# Shaping a minibinder for a bacterial GIY-YIG protein

A tryptophan on one of the target's helices is the landmark of this site, with a tyrosine, a glutamine and a leucine of the starting binder gathered around it. The target is a bacterial GIY-YIG domain-containing protein, possibly a single domain of it, and its partner is an 87-residue minibinder. All structures and binding effects here are computed, not measured.

Target sequence: MFWVYILQCSDDSFYVGHSDDLQKRLYEHETGLFSTCYTFNKRPIQLVFTEQFESRENALARERQLKGWSRAKKIALINSDWDKLILLSKSYFNS

Starting binder: HPKTEKEKVRDFAKMFAEVVLSPFGFIPEIAKFVKKKKAEFLKAGDYTPEAFEKFFEEVKKFVKKESESYVDQLFNAFLKAFKKELQ

The two are predicted to dock like this:
């Protein structure tokens, strides 16, 4: 099993990651185990989204996709706001 | 000039493909299927609500086969928006 996840950092930024052991990975983020990690100086962090995959390849592809999403699309996904996500998928055509 | 029903259906079919590909297009089988079905729908030129709903259901069934994440919730929200636009 593989997870893709989103953390909300103390500066309200979002970090997108993947792991084969979500609990261990969250502990590493929370405790600042790696001083070079994006989240090290942005603790406390909060887990705001998770998604499971059987395939590592699909988890990696999803992670790359979510990293490329706008902040607004990430927030819509986090909040399960499907109407907003639909609207944002067509925002380029509304100007 | 207001859009005709055919123009609304055509535009919704294009938007539907984008709305599906956005969250699910990272799965190669889904991306290939959705792009193929979109192209077939647009080429056929039958821009009726009935034709769109058939296209919608084919895509929904395929995406559910390949992914279980929030498929029903997103598709139902889109179908509700489509039906509201046609009123």
């Amino acid at each position: 099993m593989f997870w893709v996840y989103i953390l909300q950092c103390s500066d309200d930024s979002f970090y997108v990651g993947h792991s084969d052991d979500l609990q261990k990975r969250l502990y590493e983020h929370e405790t600042g185990l790696f001083s070079t990690c994006y989240t090290f100086n942005k603790r406390p962090i909060q887990l705001v989204f998770t998604e499971q995959f059987e395939s590592r390849e699909n988890a990696l592809a999803r992670e790359r996709q979510l990293k490329g999403w706008s902040r607004a699309k990430k927030i819509a996904l986090i909040n399960s706001d499907w109407d907003k996500l639909i609207l944002l998928s067509k925002s380029y055509f509304n100007s | 000039h207001p859009k005709t029903e055919k123009e609304k259906v055509r535009d919704f079919a294009k938007m539907f493909a984008e709305v599906v590909l956005s969250p699910f297009g990272f799965i190669p089988e889904i991306a290939k299927f959705v792009k193929k079905k979109k192209a077939e729908f647009l080429k056929a030129g039958d821009y009726t609500p009935e034709a769109f709903e058939k296209f919608f259901e084919e895509v929904k069934k395929f995406v559910k086969k390949e992914s279980e994440s929030y498929v029903d919730q997103l598709f139902n929200a889109f179908l509700k928006a489509f039906k509201k636009e046609l009123q």

Each design is made from, and compared with, the best one so far, called the incumbent.

## 1. Gln73 to Trp

What happens when Gln73, in the binder's fourth helix, becomes Trp?

Prediction: The predicted effect is negative. Gln73 rests against target Trp82, whereas the variant has no reliable pose. Two tryptophans can pack well together, but the larger side chain may lack room here.

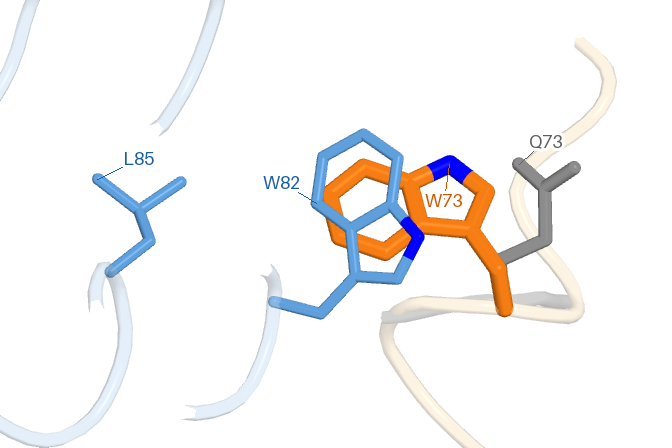
Gln73 to Trp is overlaid on the earlier pose, with the old side chain gray, the new one orange, and target Trp82 and Leu85 blue. Throughout, dashed lines are the polar contacts of just the one model drawn; the text goes by what most predictions agree on, which may be fewer bonds.

## 2. Phe26 to Pro and Pro28 to Tyr

How does the binder respond to Phe26 to Pro in a loop, with Pro28 to Tyr in its second helix?

Prediction: Predicted binding is reduced. Phe26 lies against target Phe53, Asn58, Ala61, Arg62 and Gln65, while Pro28 only grazes Asn58. The variant's placement is uncertain. Losing the ring or relocating a backbone-restricting proline could each be responsible.

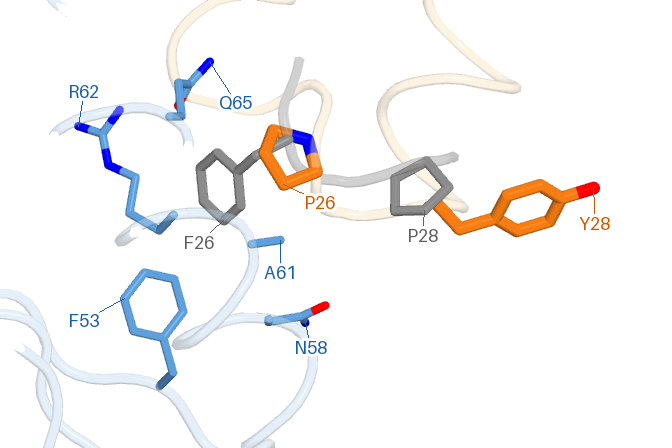
Phe26 to Pro and Pro28 to Tyr appear with target Phe53, Asn58, Ala61, Arg62 and Gln65.

## 3. Phe26 to Glu

What if the only replacement is Phe26 to Glu?

Prediction: This is predicted to destabilize the complex. A carboxylate replaces the ring lying against target Phe53 and Ala61, and no dependable pose emerges. In this setting, glutamate probably gives up nonpolar packing without compensation.

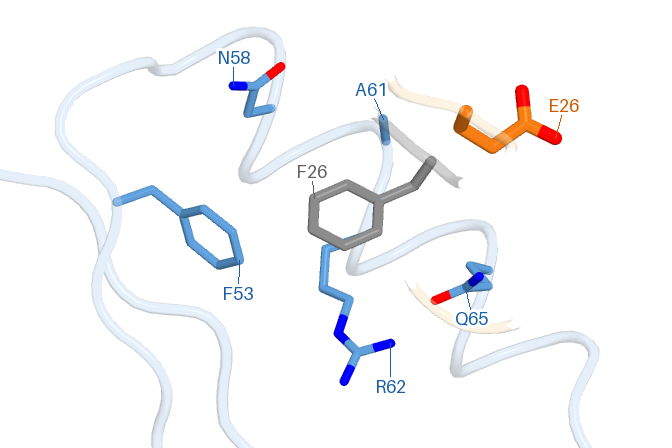
Phe26 to Glu is overlaid on the earlier pose near target Phe53, Ala61 and Arg62.

## 4. Phe78 to Leu

Does Phe78 to Leu, in the binder's fourth helix, make a difference?

Prediction: Predicted binding is improved, and Leu78 is carried forward in the new incumbent. Both side chains touch target Ile86. Elsewhere, binder Val19 gains contact with target Ser89, while binder Glu18 loses contact with target Phe93. The smaller leucine may preserve hydrophobic packing while letting the helices settle differently.

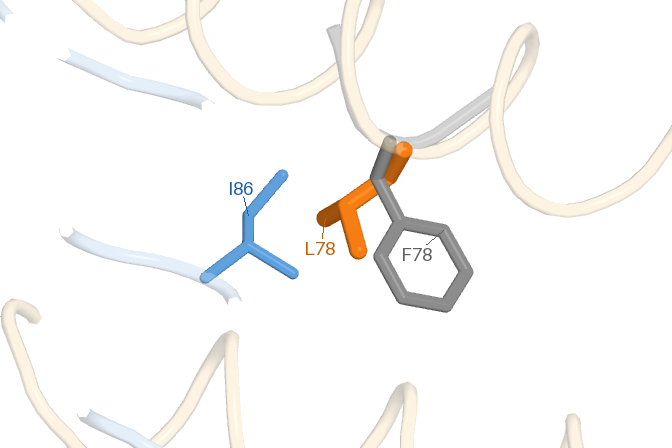
Phe78 to Leu is shown beside target Ile86.

## 5. Tyr70 to Asn

What follows from changing the binder's loop residue Tyr70 to Asn?

Prediction: The predicted effect is strongly negative. Tyr70 hydrogen-bonds to target Arg62 and sits against Leu77 and Trp82. The variant cannot be placed reliably. Asparagine can form hydrogen bonds too, but probably lacks the reach and surface to do both jobs.

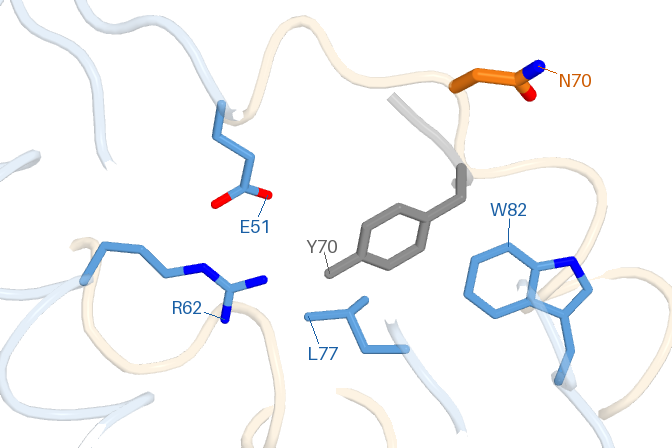
Tyr70 to Asn is overlaid on the earlier pose among target Glu51, Arg62, Leu77 and Trp82.

## 6. Phe26 to Lys

How does a positive charge fare in the binder's loop, with Phe26 to Lys?

Prediction: Predicted binding is sharply reduced. No clear binding arrangement remains. A flexible lysine is a poor copy of a flat ring, and its charge may be repelled by target Arg62, which Phe26 touches.

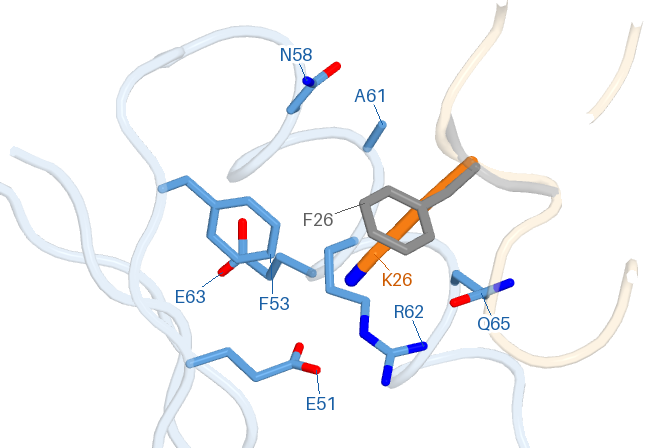
Phe26 to Lys is overlaid on the earlier pose near target Phe53, Arg62 and Gln65.

## 7. Asp11 to Glu and Leu42 to Phe

What comes of Asp11 to Glu in the binder's first helix, plus Leu42 to Phe in its second?

Prediction: The pair is predicted to destabilize the complex. Neither original residue touches the target consistently, and the variant's pose is unresolved, so the contacts do not explain this result.

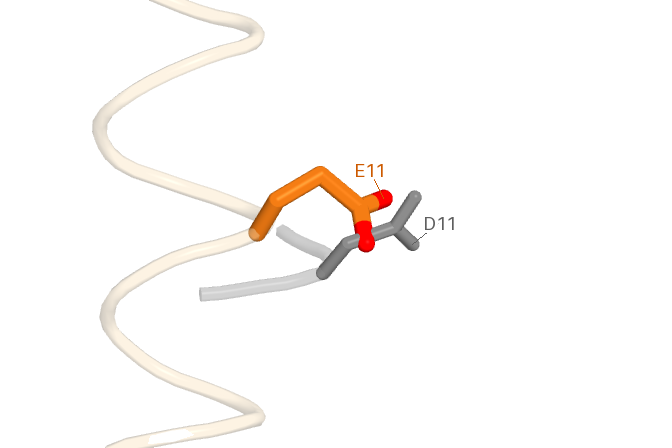
Asp11 to Glu is shown with no target residue close enough to draw.

## 8. Phe26 to Tyr and Tyr70 to Trp

Suppose two of the binder's loop aromatics grow, Phe26 to Tyr and Tyr70 to Trp: what then?

Prediction: The predicted effect is large and negative. Both original rings contact target Arg62, and the variant has no trustworthy pose. Keeping these positions aromatic is apparently not enough, though this design alone cannot assign the loss to either replacement.

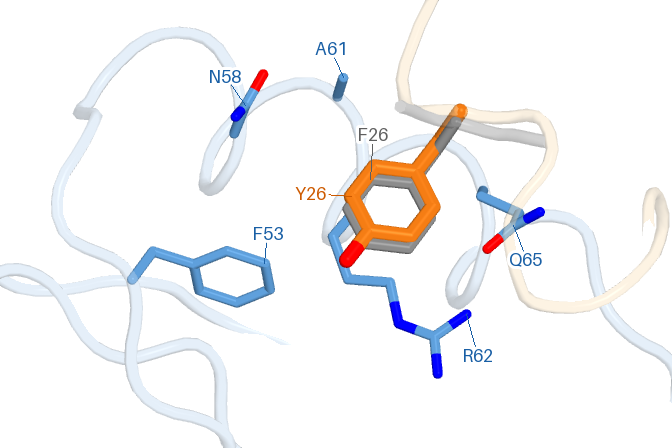
Phe26 to Tyr is drawn with target Phe53, Asn58, Ala61, Arg62 and Gln65.

## 9. Phe26 to Tyr

And what does Phe26 to Tyr do by itself?

Prediction: Predicted binding is essentially unchanged, so the incumbent keeps Phe26. Tyrosine retains the packing with target Phe53, Ala61, Arg62 and Gln65, though not Asn58. Its hydroxyl seems tolerated, which implicates Trp70, alone or in combination, in the previous loss.

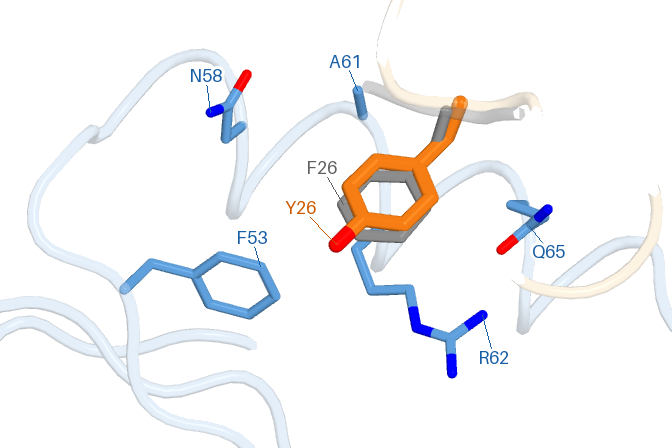
Phe26 to Tyr appears among target Phe53, Asn58, Ala61, Arg62 and Gln65.

## 10. Ala77 to Ile

What is the effect of Ala77 to Ile in the binder's fourth helix?

Prediction: It is predicted to destabilize the complex severely. Ala77 just brushes target Trp82, Asp83 and Ile86, and the variant finds no convincing pose. That light contact may mark a gap too narrow for a branched side chain.

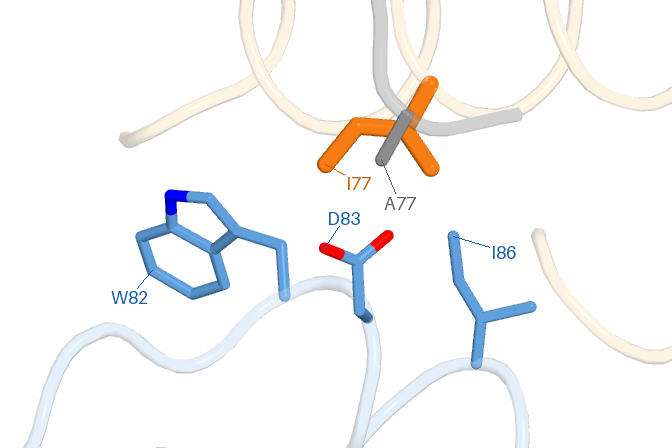
Ala77 to Ile is shown with target Trp82, Asp83 and Ile86.

## 11. Phe26 to Asp and Tyr70 to Asn

How does the binder fare with two short polar side chains, from Phe26 to Asp and Tyr70 to Asn?

Prediction: Predicted binding is greatly reduced. The rings that meet target Phe53 and Trp82 are both gone, and the pose is uncertain. Asn70 alone already causes a large predicted loss, so the share due to Asp26 is unknown.

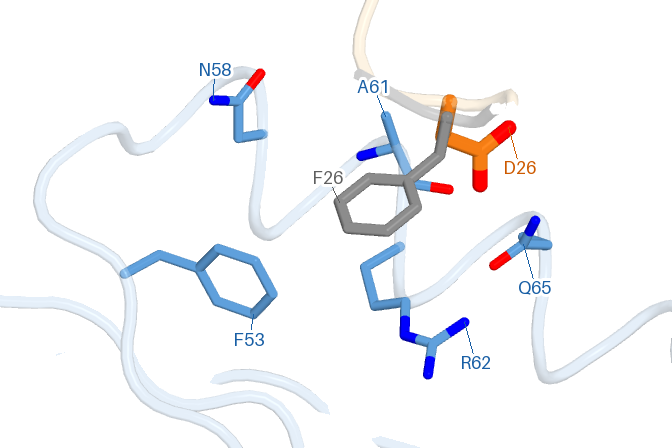
Phe26 to Asp is overlaid on the earlier pose near target Phe53, Ala61 and Arg62.

## 12. Phe24 to Asn and Gln73 to Val

What about Phe24 to Asn in the binder's first helix, together with Gln73 to Val in its fourth?

Prediction: The predicted effect is strongly negative. In the incumbent, Phe24 skims target Gln65, while Gln73 both touches and hydrogen-bonds to target Trp82. The variant's contacts cannot be established. Valine's side chain cannot form that bond, but losing Phe24 could also disturb the binder's own packing.

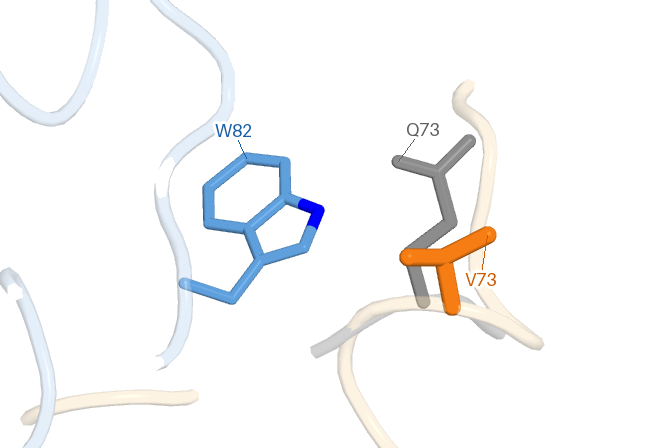
Gln73 to Val is drawn beside target Trp82.

## 13. Val19 to Asn and Phe26 to Ser

Where do Val19 to Asn, in the binder's first helix, and Phe26 to Ser lead?

Prediction: Together they are predicted to destabilize the complex greatly. Val19 nestles against target Ile86 and Ser89, and Phe26 covers the patch around target Ala61. No reliable pose remains. Both replacements remove nonpolar surface, and either could account for the loss.

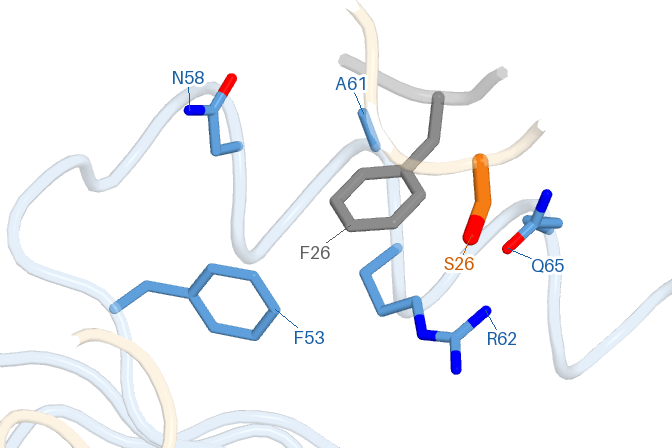
Phe26 to Ser is overlaid on the earlier pose near target Phe53, Ala61 and Gln65.

## 14. Met15 to Leu and Ala77 to Trp

What results from pairing Met15 to Leu, in the binder's first helix, with Ala77 to Trp?

Prediction: Predicted binding is sharply reduced. Met15 leans on target Lys90, and Ala77 sits by target Trp82. The new placement is unclear. Crowding by tryptophan would agree with the Ile77 result, although Leu15 may contribute.

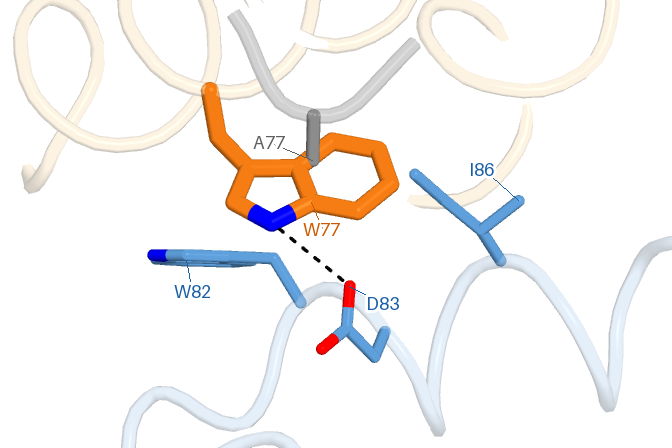
Ala77 to Trp appears with target Trp82, Asp83 and Ile86.

## 15. Phe26 to Thr

How does the binder's loop take Phe26 to Thr?

Prediction: A large negative effect is predicted. The variant lacks a well-defined pose. Short, branched threonine probably cannot span the target surface from Phe53 to Gln65 as the ring does.

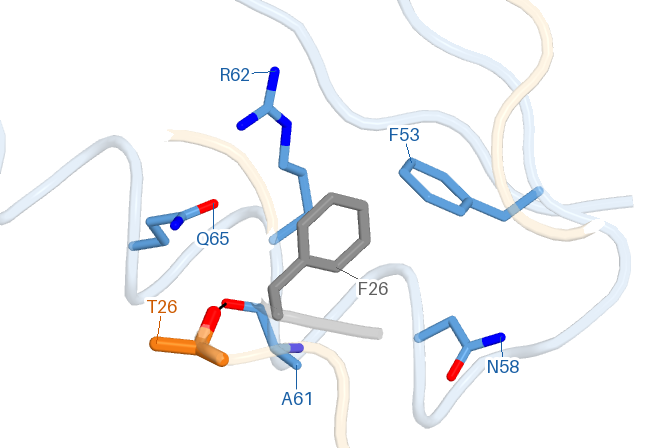
Phe26 to Thr is shown with target Phe53, Asn58, Ala61, Arg62 and Gln65.

## 16. Pro23 to Ser and Phe26 to Glu

What happens when Pro23 to Ser, in the binder's first helix, accompanies Phe26 to Glu?

Prediction: Predicted binding is about unchanged, and neither replacement is kept. Ser23 preserves proline's backbone hydrogen bond to target Arg62 but loses its contact with Trp69. Glu26 gives up packing with target Phe53, Asn58 and Arg62, still touches Ala61 and Gln65, and adds a salt bridge to Arg64 and a backbone hydrogen bond to Gln65.

Binder Ser22 and Gly25 gain backbone hydrogen bonds to target Trp69 and Gln65, respectively, and binder Ser69 gains a hydrogen bond to target Glu51. These polar links plausibly offset the lost packing. Glu26 fares differently here than in design 3, but both Ser23 and Leu78 are new since then, so neither can take sole credit.

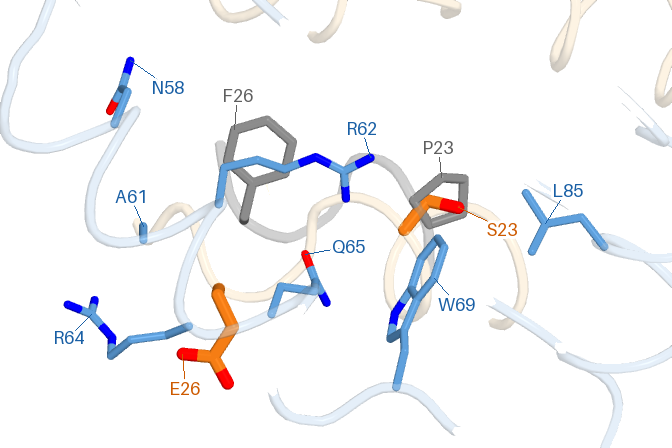
Pro23 to Ser and Phe26 to Glu appear with target Ala61, Arg62, Arg64, Gln65 and Trp69.

## 17. Tyr70 to Val

What does a small nonpolar side chain do in the binder's loop, with Tyr70 to Val?

Prediction: It is predicted to destabilize the complex strongly. No firm pose is found. Valine lacks tyrosine's hydroxyl and probably falls short of target Arg62, Leu77 and Trp82, suggesting that hydrophobicity alone is insufficient.

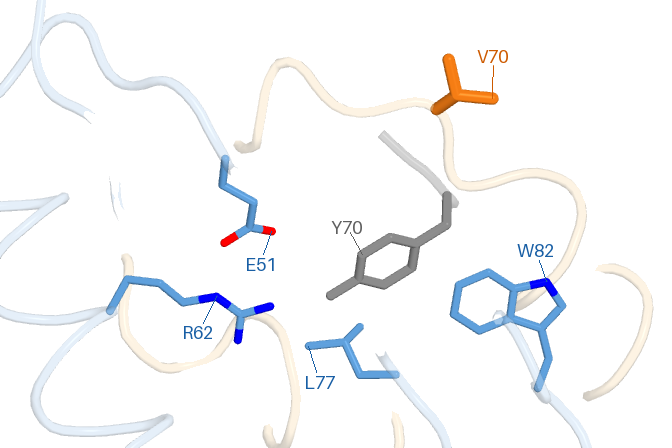
Tyr70 to Val is overlaid on the earlier pose among target Glu51, Arg62, Leu77 and Trp82.

## 18. Val19 to Leu

Does one extra carbon matter, when binder Val19 becomes Leu?

Prediction: The predicted effect is negative. Valine fits against target Ile86 and Ser89, while leucine leaves the pose in doubt. Its longer reach may crowd this meeting of helices.

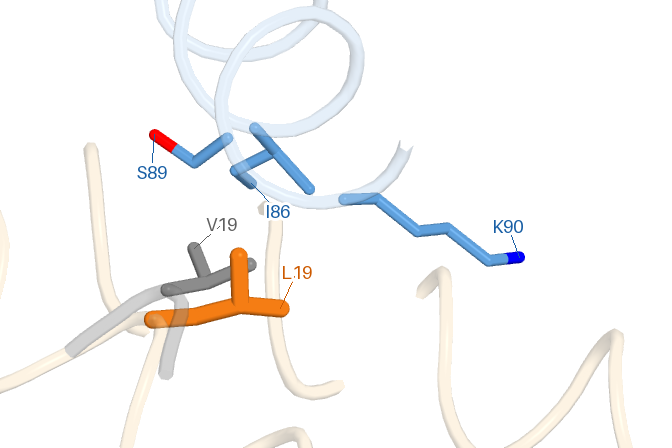
Val19 to Leu is drawn with target Ile86, Ser89 and Lys90.

## 19. Pro23 to Asn and Glu29 to Lys

What follows from Pro23 to Asn in the binder's first helix, with Glu29 to Lys in its second?

Prediction: Predicted binding is greatly improved, and both replacements enter the incumbent. Asn23 keeps the backbone hydrogen bond to target Arg62 and the contact with Trp69, adding packing against Leu85 and a hydrogen bond to Ser89. Binder Ser22 loses its own bond to Ser89, but binder Ser69 gains one to target Glu51, and binder Tyr70 now reaches Leu85.

Position 29 makes no lasting target contact before or after. The asparagine, whose amide can donate and accept hydrogen bonds, offers a plausible explanation, but no design separates the two replacements.

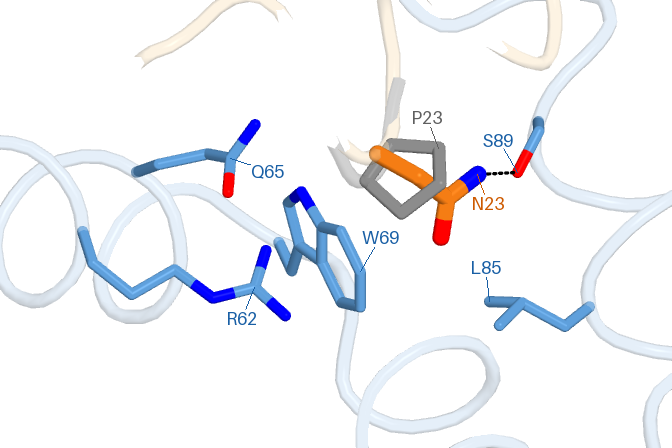
Pro23 to Asn is shown with target Arg62, Gln65, Trp69, Leu85 and Ser89.

## What this target wants

The best design overall is design 19, which carries Pro23 to Asn, Glu29 to Lys and Phe78 to Leu. Its predicted binding is greatly improved over the start, and its interface is modelled with confidence.

Final binder: HPKTEKEKVRDFAKMFAEVVLSNFGFIPKIAKFVKKKKAEFLKAGDYTPEAFEKFFEEVKKFVKKESESYVDQLFNALLKAFKKELQ

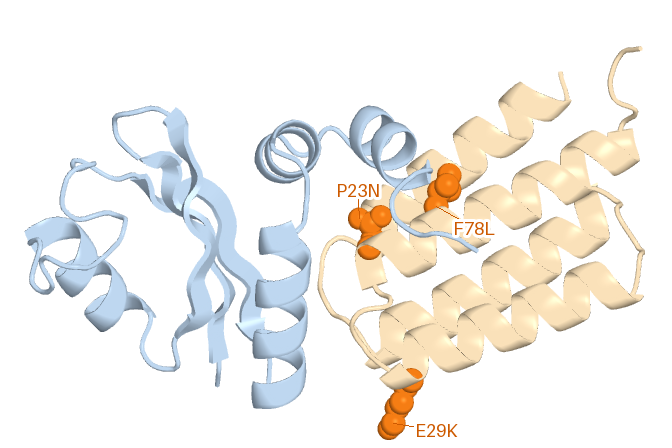
The final complex shows the target in pale blue and the binder in pale orange, with side chains that differ from the start as orange spheres.

The predictions favor two aromatic anchors in the binder's loops. One is Phe or Tyr at position 26, covering target Phe53, Ala61, Arg62 and Gln65. The other is Tyr70, which combines a hydrogen bond to target Arg62 with packing around Trp82. They also favor binder Asn23, tested only alongside Lys29, reaching target Trp69, Leu85 and Ser89.

On the binder's helices, the predictions prefer modest size: Val19 and Leu78 against target Ile86, and Gln73 and Ala77 beside target Trp82. They argue against added bulk at binder positions 19, 73 and 77, and against short side chains at 70. Nonaromatic residues at 26 are generally disfavored too. The exception is Glu alongside Ser23 and Leu78, which forms new polar contacts and only matches the ring in predicted binding.